# An antibody Fv against the molybdopterin synthase sulfur carrier subunit

The target is the molybdopterin synthase sulfur carrier subunit from Verrucomicrobiota.

Target sequence: MRIKVQFFSYFRDLAGCDGGVEEVPEGASVSVLLARLMARHPRLAAADRCALVAVGVDYAARDRVLADGDEVSLFPPVQGG

Starting Fv, with each chain numbered sequentially: VH: EVQLVQSGGDLVQPGGSLRLSCAVSGFTSSSRLMTWVRQAPGRGLEWVSLIIGTGLKIYADSVKGRFTISRDNSKNTLYLQMNSLRVEDTAVYYCARSDGDDSYSDALAYWGQGTLVTVSS VL: DIQMTQSPSALSASVGDRVTITCQASQDVHKYLNWYQQKPGKAPKLLIYDASNLQTGVPSRFSGGGSGTDFTFTISSLQPEDIATYYCHQDFTMEHTFGQGTKVELK

This is the structural model for those sequences.
Amino acid sequence: MRIKVQFFSYFRDLAGCDGGVEEVPEGASVSVLLARLMARHPRLAAADRCALVAVGVDYAARDRVLADGDEVSLFPPVQGG
Amino acid sequence: EVQLVQSGGDLVQPGGSLRLSCAVSGFTSSSRLMTWVRQAPGRGLEWVSLIIGTGLKIYADSVKGRFTISRDNSKNTLYLQMNSLRVEDTAVYYCARSDGDDSYSDALAYWGQGTLVTVSS
Amino acid sequence: DIQMTQSPSALSASVGDRVTITCQASQDVHKYLNWYQQKPGKAPKLLIYDASNLQTGVPSRFSGGGSGTDFTFTISSLQPEDIATYYCHQDFTMEHTFGQGTKVELK
């Protein structure tokens, strides 16, 4: 299945682009997607544990199961108040 | 050629509601990020809210639960719905967006003209 | 939130003077710091993005530098049309923050 990915802020520099399409196995989770993104963009590994992830309009946990055509966004952590 | 044209500013009472609009033209692609920034009279710029291309919405703590950002892509228009307005929400409100995808920058390259919202008894 | 503190809050300078404004972030924002000019009654105008890159159409007398937490903005030779308030802005996080502004006036 195909997942649309967008990189924001520091993640754009780490990836060297602002996004793309990733192919993942059917039923893959966000964590599986992140592993594929790090294989494609090795510099992302330096920020893996700090990434905030959104699927569509919602923030998502890394165990969130993805659907074909989902849009996933990566950003730096939000600082607490 | 590129324009952000704002409307909807008014005088309202505390507790009232108002919807601001920002019509966008002259771009060949959708913005990755659109933003509302406000400026109280005689004060500095304050970020209010943003929406990214997927529809994820992020708000400043001062407006969470009261303001809603939204976008109508068919009309190429950004909205800010303001509810439970307070006197401290009095400001000129600007919409702004990044230049698109030419530099990997989300800096606010394009700004609307601003619209005044006055919250007063 | 990341706090952005500009110095000075206001300054007076003569035409031809070198003007320097600093911006300090309360935490590391890498290069994700931008500078805007705002004249009275007008919308802000982007001058510098990603700390040091000059926006298209902006005169070369404007420059920026720094990274991490300490940033500078410089006007190499002040012109009358540069009288404005200048703001720094971080977009490292998705909760953006502006500095309080620096008002530049003629002496």

All structures and binding outcomes here are computed predictions, and none comes from an experiment.

## The loops around target R12 and their neighbours

Introducing heavy Y104Q and light Y32W into the starting design sharply lowers its predicted affinity. Originally, heavy Y104 in CDR-H3 lies against target G16, C17 and D18, with hydrogen bonds to R12 and the G16 backbone. Light Y32 in CDR-L1 rests on target S9 and Y10 and hydrogen-bonds to D13. The mutant has no reliably placed complex, so its contacts are unknown and neither mutation can be singled out.

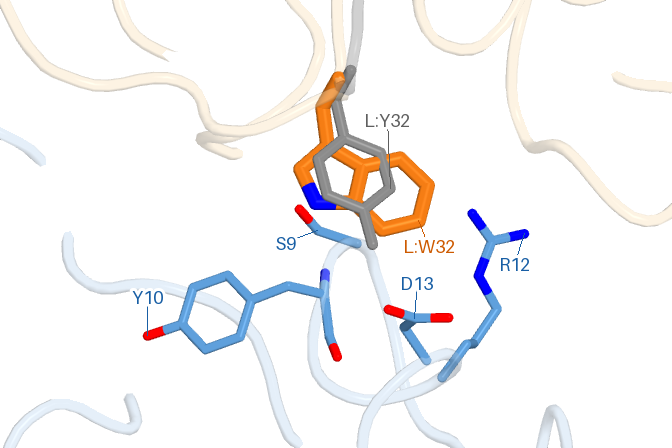
Light Y32W beside target S9, Y10, R12 and D13, with the old side chain in gray, the new one in orange and target residues in blue. In every panel, a dashed line is a polar contact in that particular model; the text goes by what most predictions agree on, which may be fewer bonds.

Should heavy R32V/L56R/S105K be adopted, the target is expected to be held far more weakly. In the starting design, heavy R32 in CDR-H1 hydrogen-bonds to the backbone of target F7 and D18. Heavy L56 in CDR-H2 covers target A54, V57, D58, Y59 and F75, while heavy S105 only grazes R12. Again, no trustworthy arrangement emerges. Lost hydrogen bonds, a charge on a largely nonpolar patch and a lysine near target R12 could each contribute.

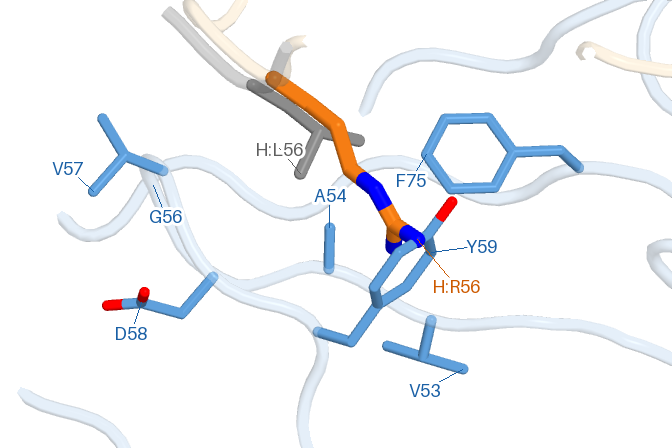
Heavy L56R, overlaid on the starting design's pose, near target A54, V57, D58, Y59 and F75.

Computationally, the heavy Y104M mutant binds favorably compared with the starting design, and it becomes the current lead. Methionine keeps the hydrogen bond from its backbone to target R12 and packs against R12 and C17, giving up tyrosine's contacts with G16 and D18. Heavy L56 also leaves target A54. A slimmer side chain may fit this loop more easily than an aromatic ring.

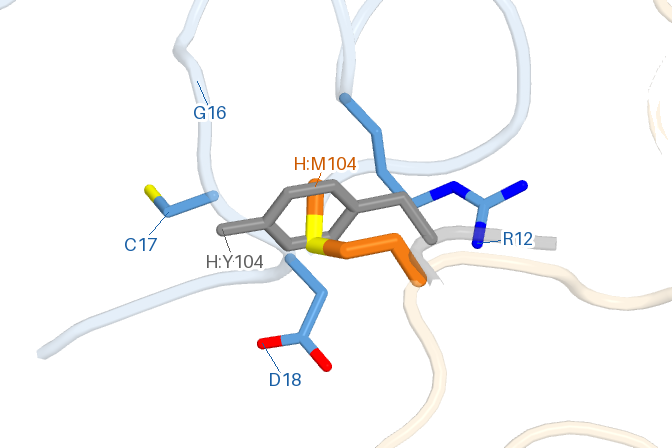
Heavy Y104M with target R12, G16, C17 and D18.

For the heavy M104D mutant, predicted association is on par with the current lead, so methionine stays. Aspartate keeps the backbone hydrogen bond to target R12 but loses the packing on R12 and C17, and heavy L56 regains A54. Methionine's packing therefore seems dispensable. Its advantage over tyrosine may come from shedding the ring while keeping the backbone bond.

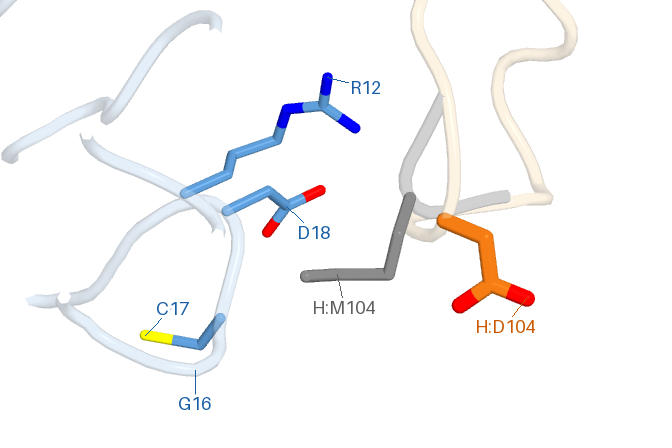
Heavy M104D with target R12, G16, C17 and D18.

## CDR-H2 against target G56 to Y59

Introducing heavy T54S raises the predicted affinity, and this mutant becomes the current lead. Like threonine, serine hydrogen-bonds to the backbone of target G56 and sits against G56 and E71. Elsewhere, heavy R32 gains a hydrogen bond to target Q6 and heavy L56 reaches A54 again. Dropping a methyl group while keeping the hydroxyl may let the loop settle more comfortably.

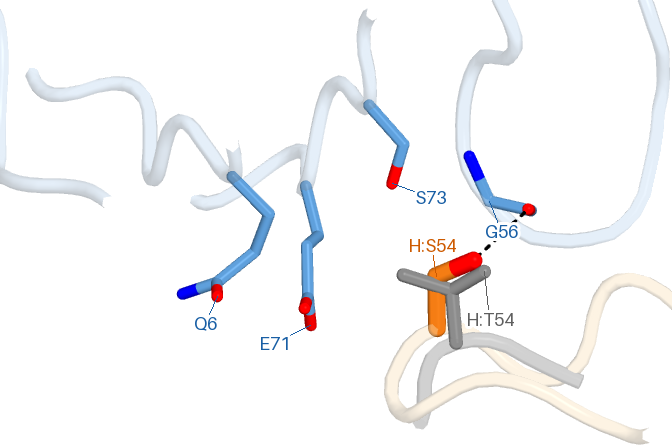
Heavy T54S among target Q6, G56, E71 and S73.

With heavy L56M, the modelled grip on the target is weaker, and leucine is retained. Methionine still covers target A54, V57, Y59 and F75 but no longer touches D58, while light Y32 adds packing against D13. Both side chains are hydrophobic, so the difference probably lies in shape, with branched leucine fitting the patch better than a flexible, unbranched chain.

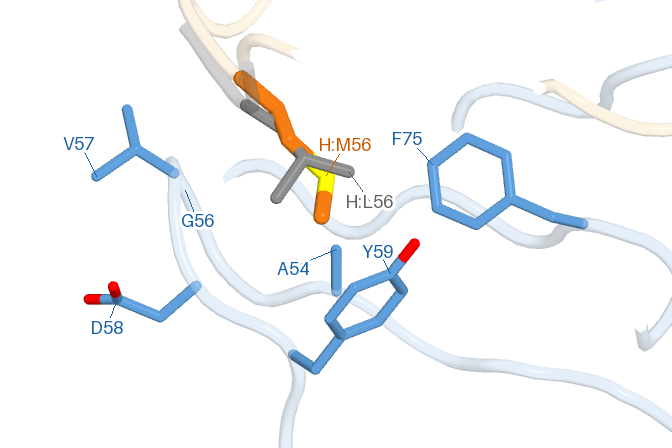
Heavy L56M against target A54, V57, D58, Y59 and F75.

## The light chain along target S9 to D13 and P76 to Q79

The light E95I mutant is computed to bind comparably to the current lead and is not carried forward. The glutamate, in CDR-L3, only brushes target V78, whereas isoleucine packs against it. Pairing two nonpolar side chains looks attractive, but this contact near the target's tail apparently adds little.

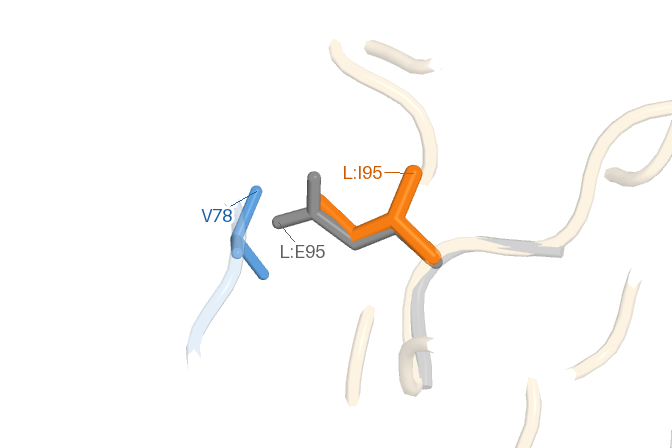
Light E95I beside target V78.

For the light Y32G mutant, predicted association is strongly disfavored relative to the current lead, which stands. Tyrosine lies on target S9 and Y10 and hydrogen-bonds to both the Y10 backbone and D13. Glycine makes no lasting contact. The salt bridge from light K31 to target D13 also disappears, as does the packing of heavy M104 on R12 and C17. New hydrogen bonds to target S9 from heavy D106 and light D91 do not compensate. The tyrosine appears to anchor this region and support its neighbours' contacts.

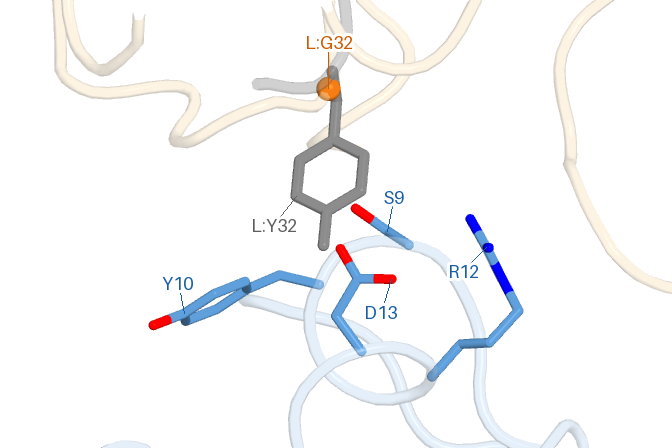
Light Y32G with target S9, Y10, R12 and D13.

Introducing light D91V/T93K greatly lowers the predicted affinity, and the pair is dropped. Both CDR-L3 positions are marginal contacts before and after: light 91 skims target S9, and light 93 shifts from P77 and V78 to P77 and Q79. Heavy D106 gains a hydrogen bond to the target S9 backbone, but light Q27 leaves Q79, light H30 leaves Y10 and heavy L56 leaves V57. These scattered losses suggest a shift in how the Fv sits, which either mutation could cause.

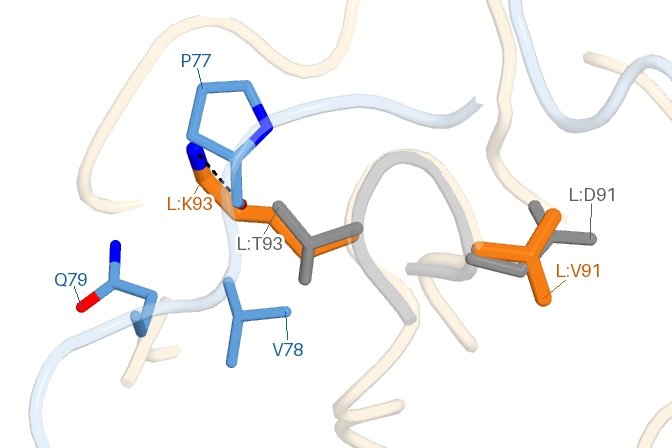
Light D91V/T93K, shown with target P77, V78 and Q79.

Should heavy L56Y and light E95R be adopted, the target is expected to be held much more weakly, so neither is kept. Tyrosine touches the same target residues as leucine, and arginine packs against V78. The losses lie elsewhere, as light Q27, H30 and F92 part from target Q79, Y10 and P76, respectively. Either larger side chain could be nudging the light chain out of place.

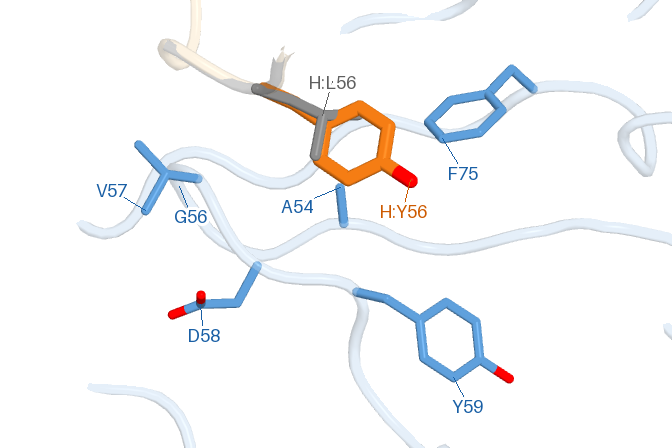
Heavy L56Y against target A54, V57, D58, Y59 and F75.

## The heavy loops around target Q6, F8 and E71

Computationally, the heavy G53P/S103P/S105T mutant binds favorably compared with the current lead and replaces it. Heavy G53 only grazes target E71, whereas the proline packs against Q6. In CDR-H3, heavy P103 comes within light reach of target R12 and D18, where serine has no stable contact, and position 105 still just brushes R12. Heavy R32 loses its hydrogen bonds to target Q6 and F7 and its packing on F8, so those contacts seem expendable. Prolines restrict the backbone and may hold both loops in a suitable shape, though no single mutation can be credited.

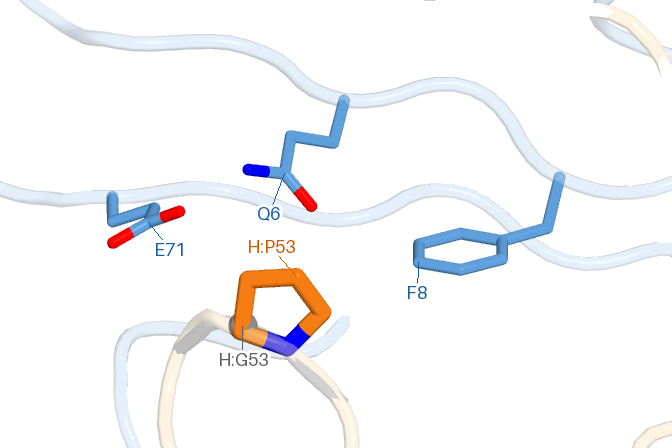
Heavy G53P near target Q6, F8 and E71.

For the heavy L33I mutant, predicted association is level with the current lead, which is unchanged. Leucine at this CDR-H1 position has no lasting contact with the target. Isoleucine packs against target F8, and heavy P53 now does too. That ring already has partners in heavy I52 and light M94, which may be why more coverage adds little.

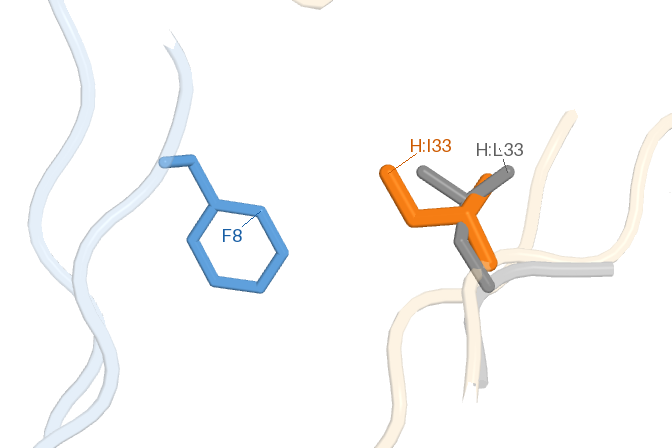
Heavy L33I beside target F8.

Introducing heavy S54L causes a large drop in predicted affinity, and serine stays. Leucine still touches target E71 but loses both the packing on G56 and the hydrogen bond to its backbone. Light Q27 also leaves target Q79. Together with the threonine result, this suggests a tight, polar site that suits the smallest hydroxyl-bearing side chain.

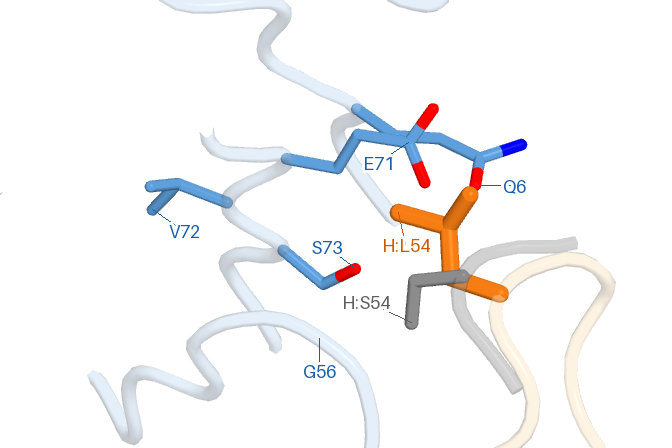
Heavy S54L among target Q6, G56, E71, V72 and S73.

With heavy G55F, the target is expected to be held far more weakly, so glycine is kept. Either residue only skims target V57, so the ring finds nothing substantial to pack against. Heavy R32 recovers its contacts with target F7 and F8, but heavy L56 loses V57 and light T93 loses V78. Glycine may permit a CDR-H2 backbone turn that positions heavy S54 and L56 on either side of it.

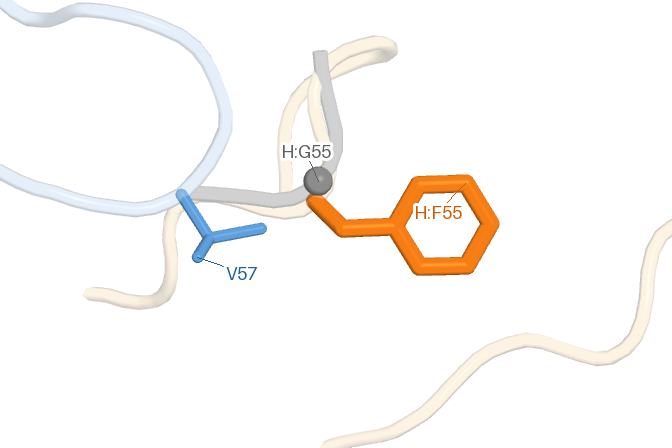
Heavy G55F beside target V57.

The heavy L33I/S98P mutant is computed to bind favorably compared with the current lead and takes its place. This time isoleucine only brushes target F8, and heavy L56 leaves A54. Heavy position 98, at the base of CDR-H3, makes no stable target contact as serine or proline, so the contacts do not explain the gain. Because L33I alone is neutral, the proline is the likelier source, perhaps by stiffening the loop, though it may need the isoleucine to do so.

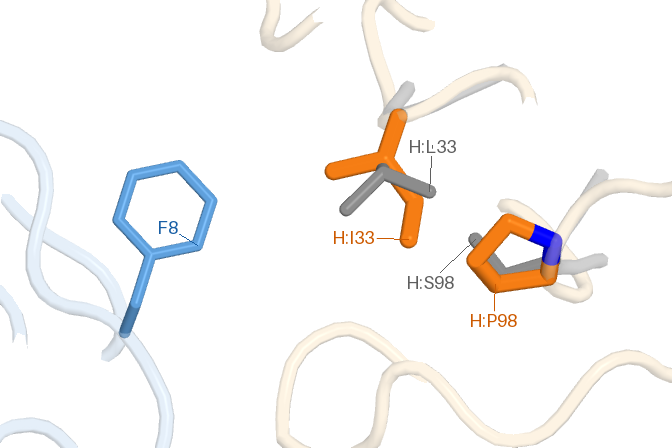
Heavy L33I/S98P, shown with target F8.

## The resulting Fv

The best design overall carries heavy L33I/G53P/T54S/S98P/S103P/Y104M/S105T with the original light chain. Its interface is confidently modelled, and its predicted binding is far better than that of the starting design.

Final sequence: VH: EVQLVQSGGDLVQPGGSLRLSCAVSGFTSSSRIMTWVRQAPGRGLEWVSLIIPSGLKIYADSVKGRFTISRDNSKNTLYLQMNSLRVEDTAVYYCARPDGDDPMTDALAYWGQGTLVTVSS VL: DIQMTQSPSALSASVGDRVTITCQASQDVHKYLNWYQQKPGKAPKLLIYDASNLQTGVPSRFSGGGSGTDFTFTISSLQPEDIATYYCHQDFTMEHTFGQGTKVELK

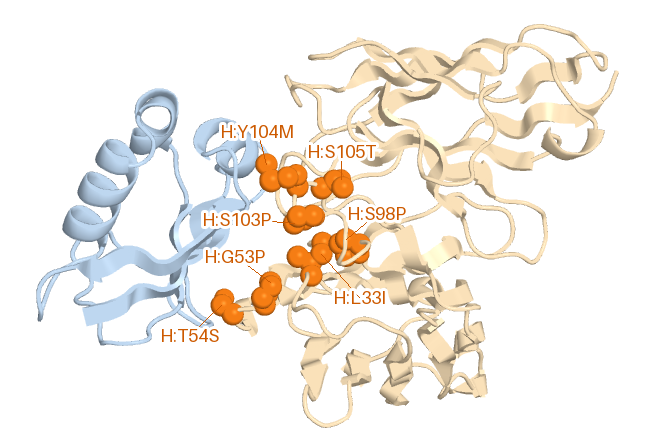
The whole final complex, with the target in pale blue, the binder in pale orange and the side chains that differ from the start as orange spheres.

## What this target wants from a binder

Around target S9 to D13, the predictions favor tyrosine at light 32, which supplies both a packing surface and hydrogen bonds. Light H30 and F92 help cover target Y10, while salt bridges join light K31 to target D13 and heavy D106 to R12. Heavy I52 and light M94 cover target F8. These supporting residues persist but are not tested by mutation.

Along target G56 to Y59, the predictions favor a small hydroxyl at heavy 54, glycine at 55 and leucine at 56, which also reaches target F75. Near target R12, methionine or aspartate at heavy 104 is preferred to tyrosine. Prolines at heavy 53, 98 and 103 belong to favored combinations, possibly because they steady the loops.

The predictions argue against stripping the light 32 side chain, placing bulky residues at heavy 54 or 55, and swapping heavy L56 for methionine. Mutants that pull light Q27 off target Q79 or light H30 off Y10 also fare poorly. Extra hydrophobic contact with target V78 or F8 brings no predicted gain by itself.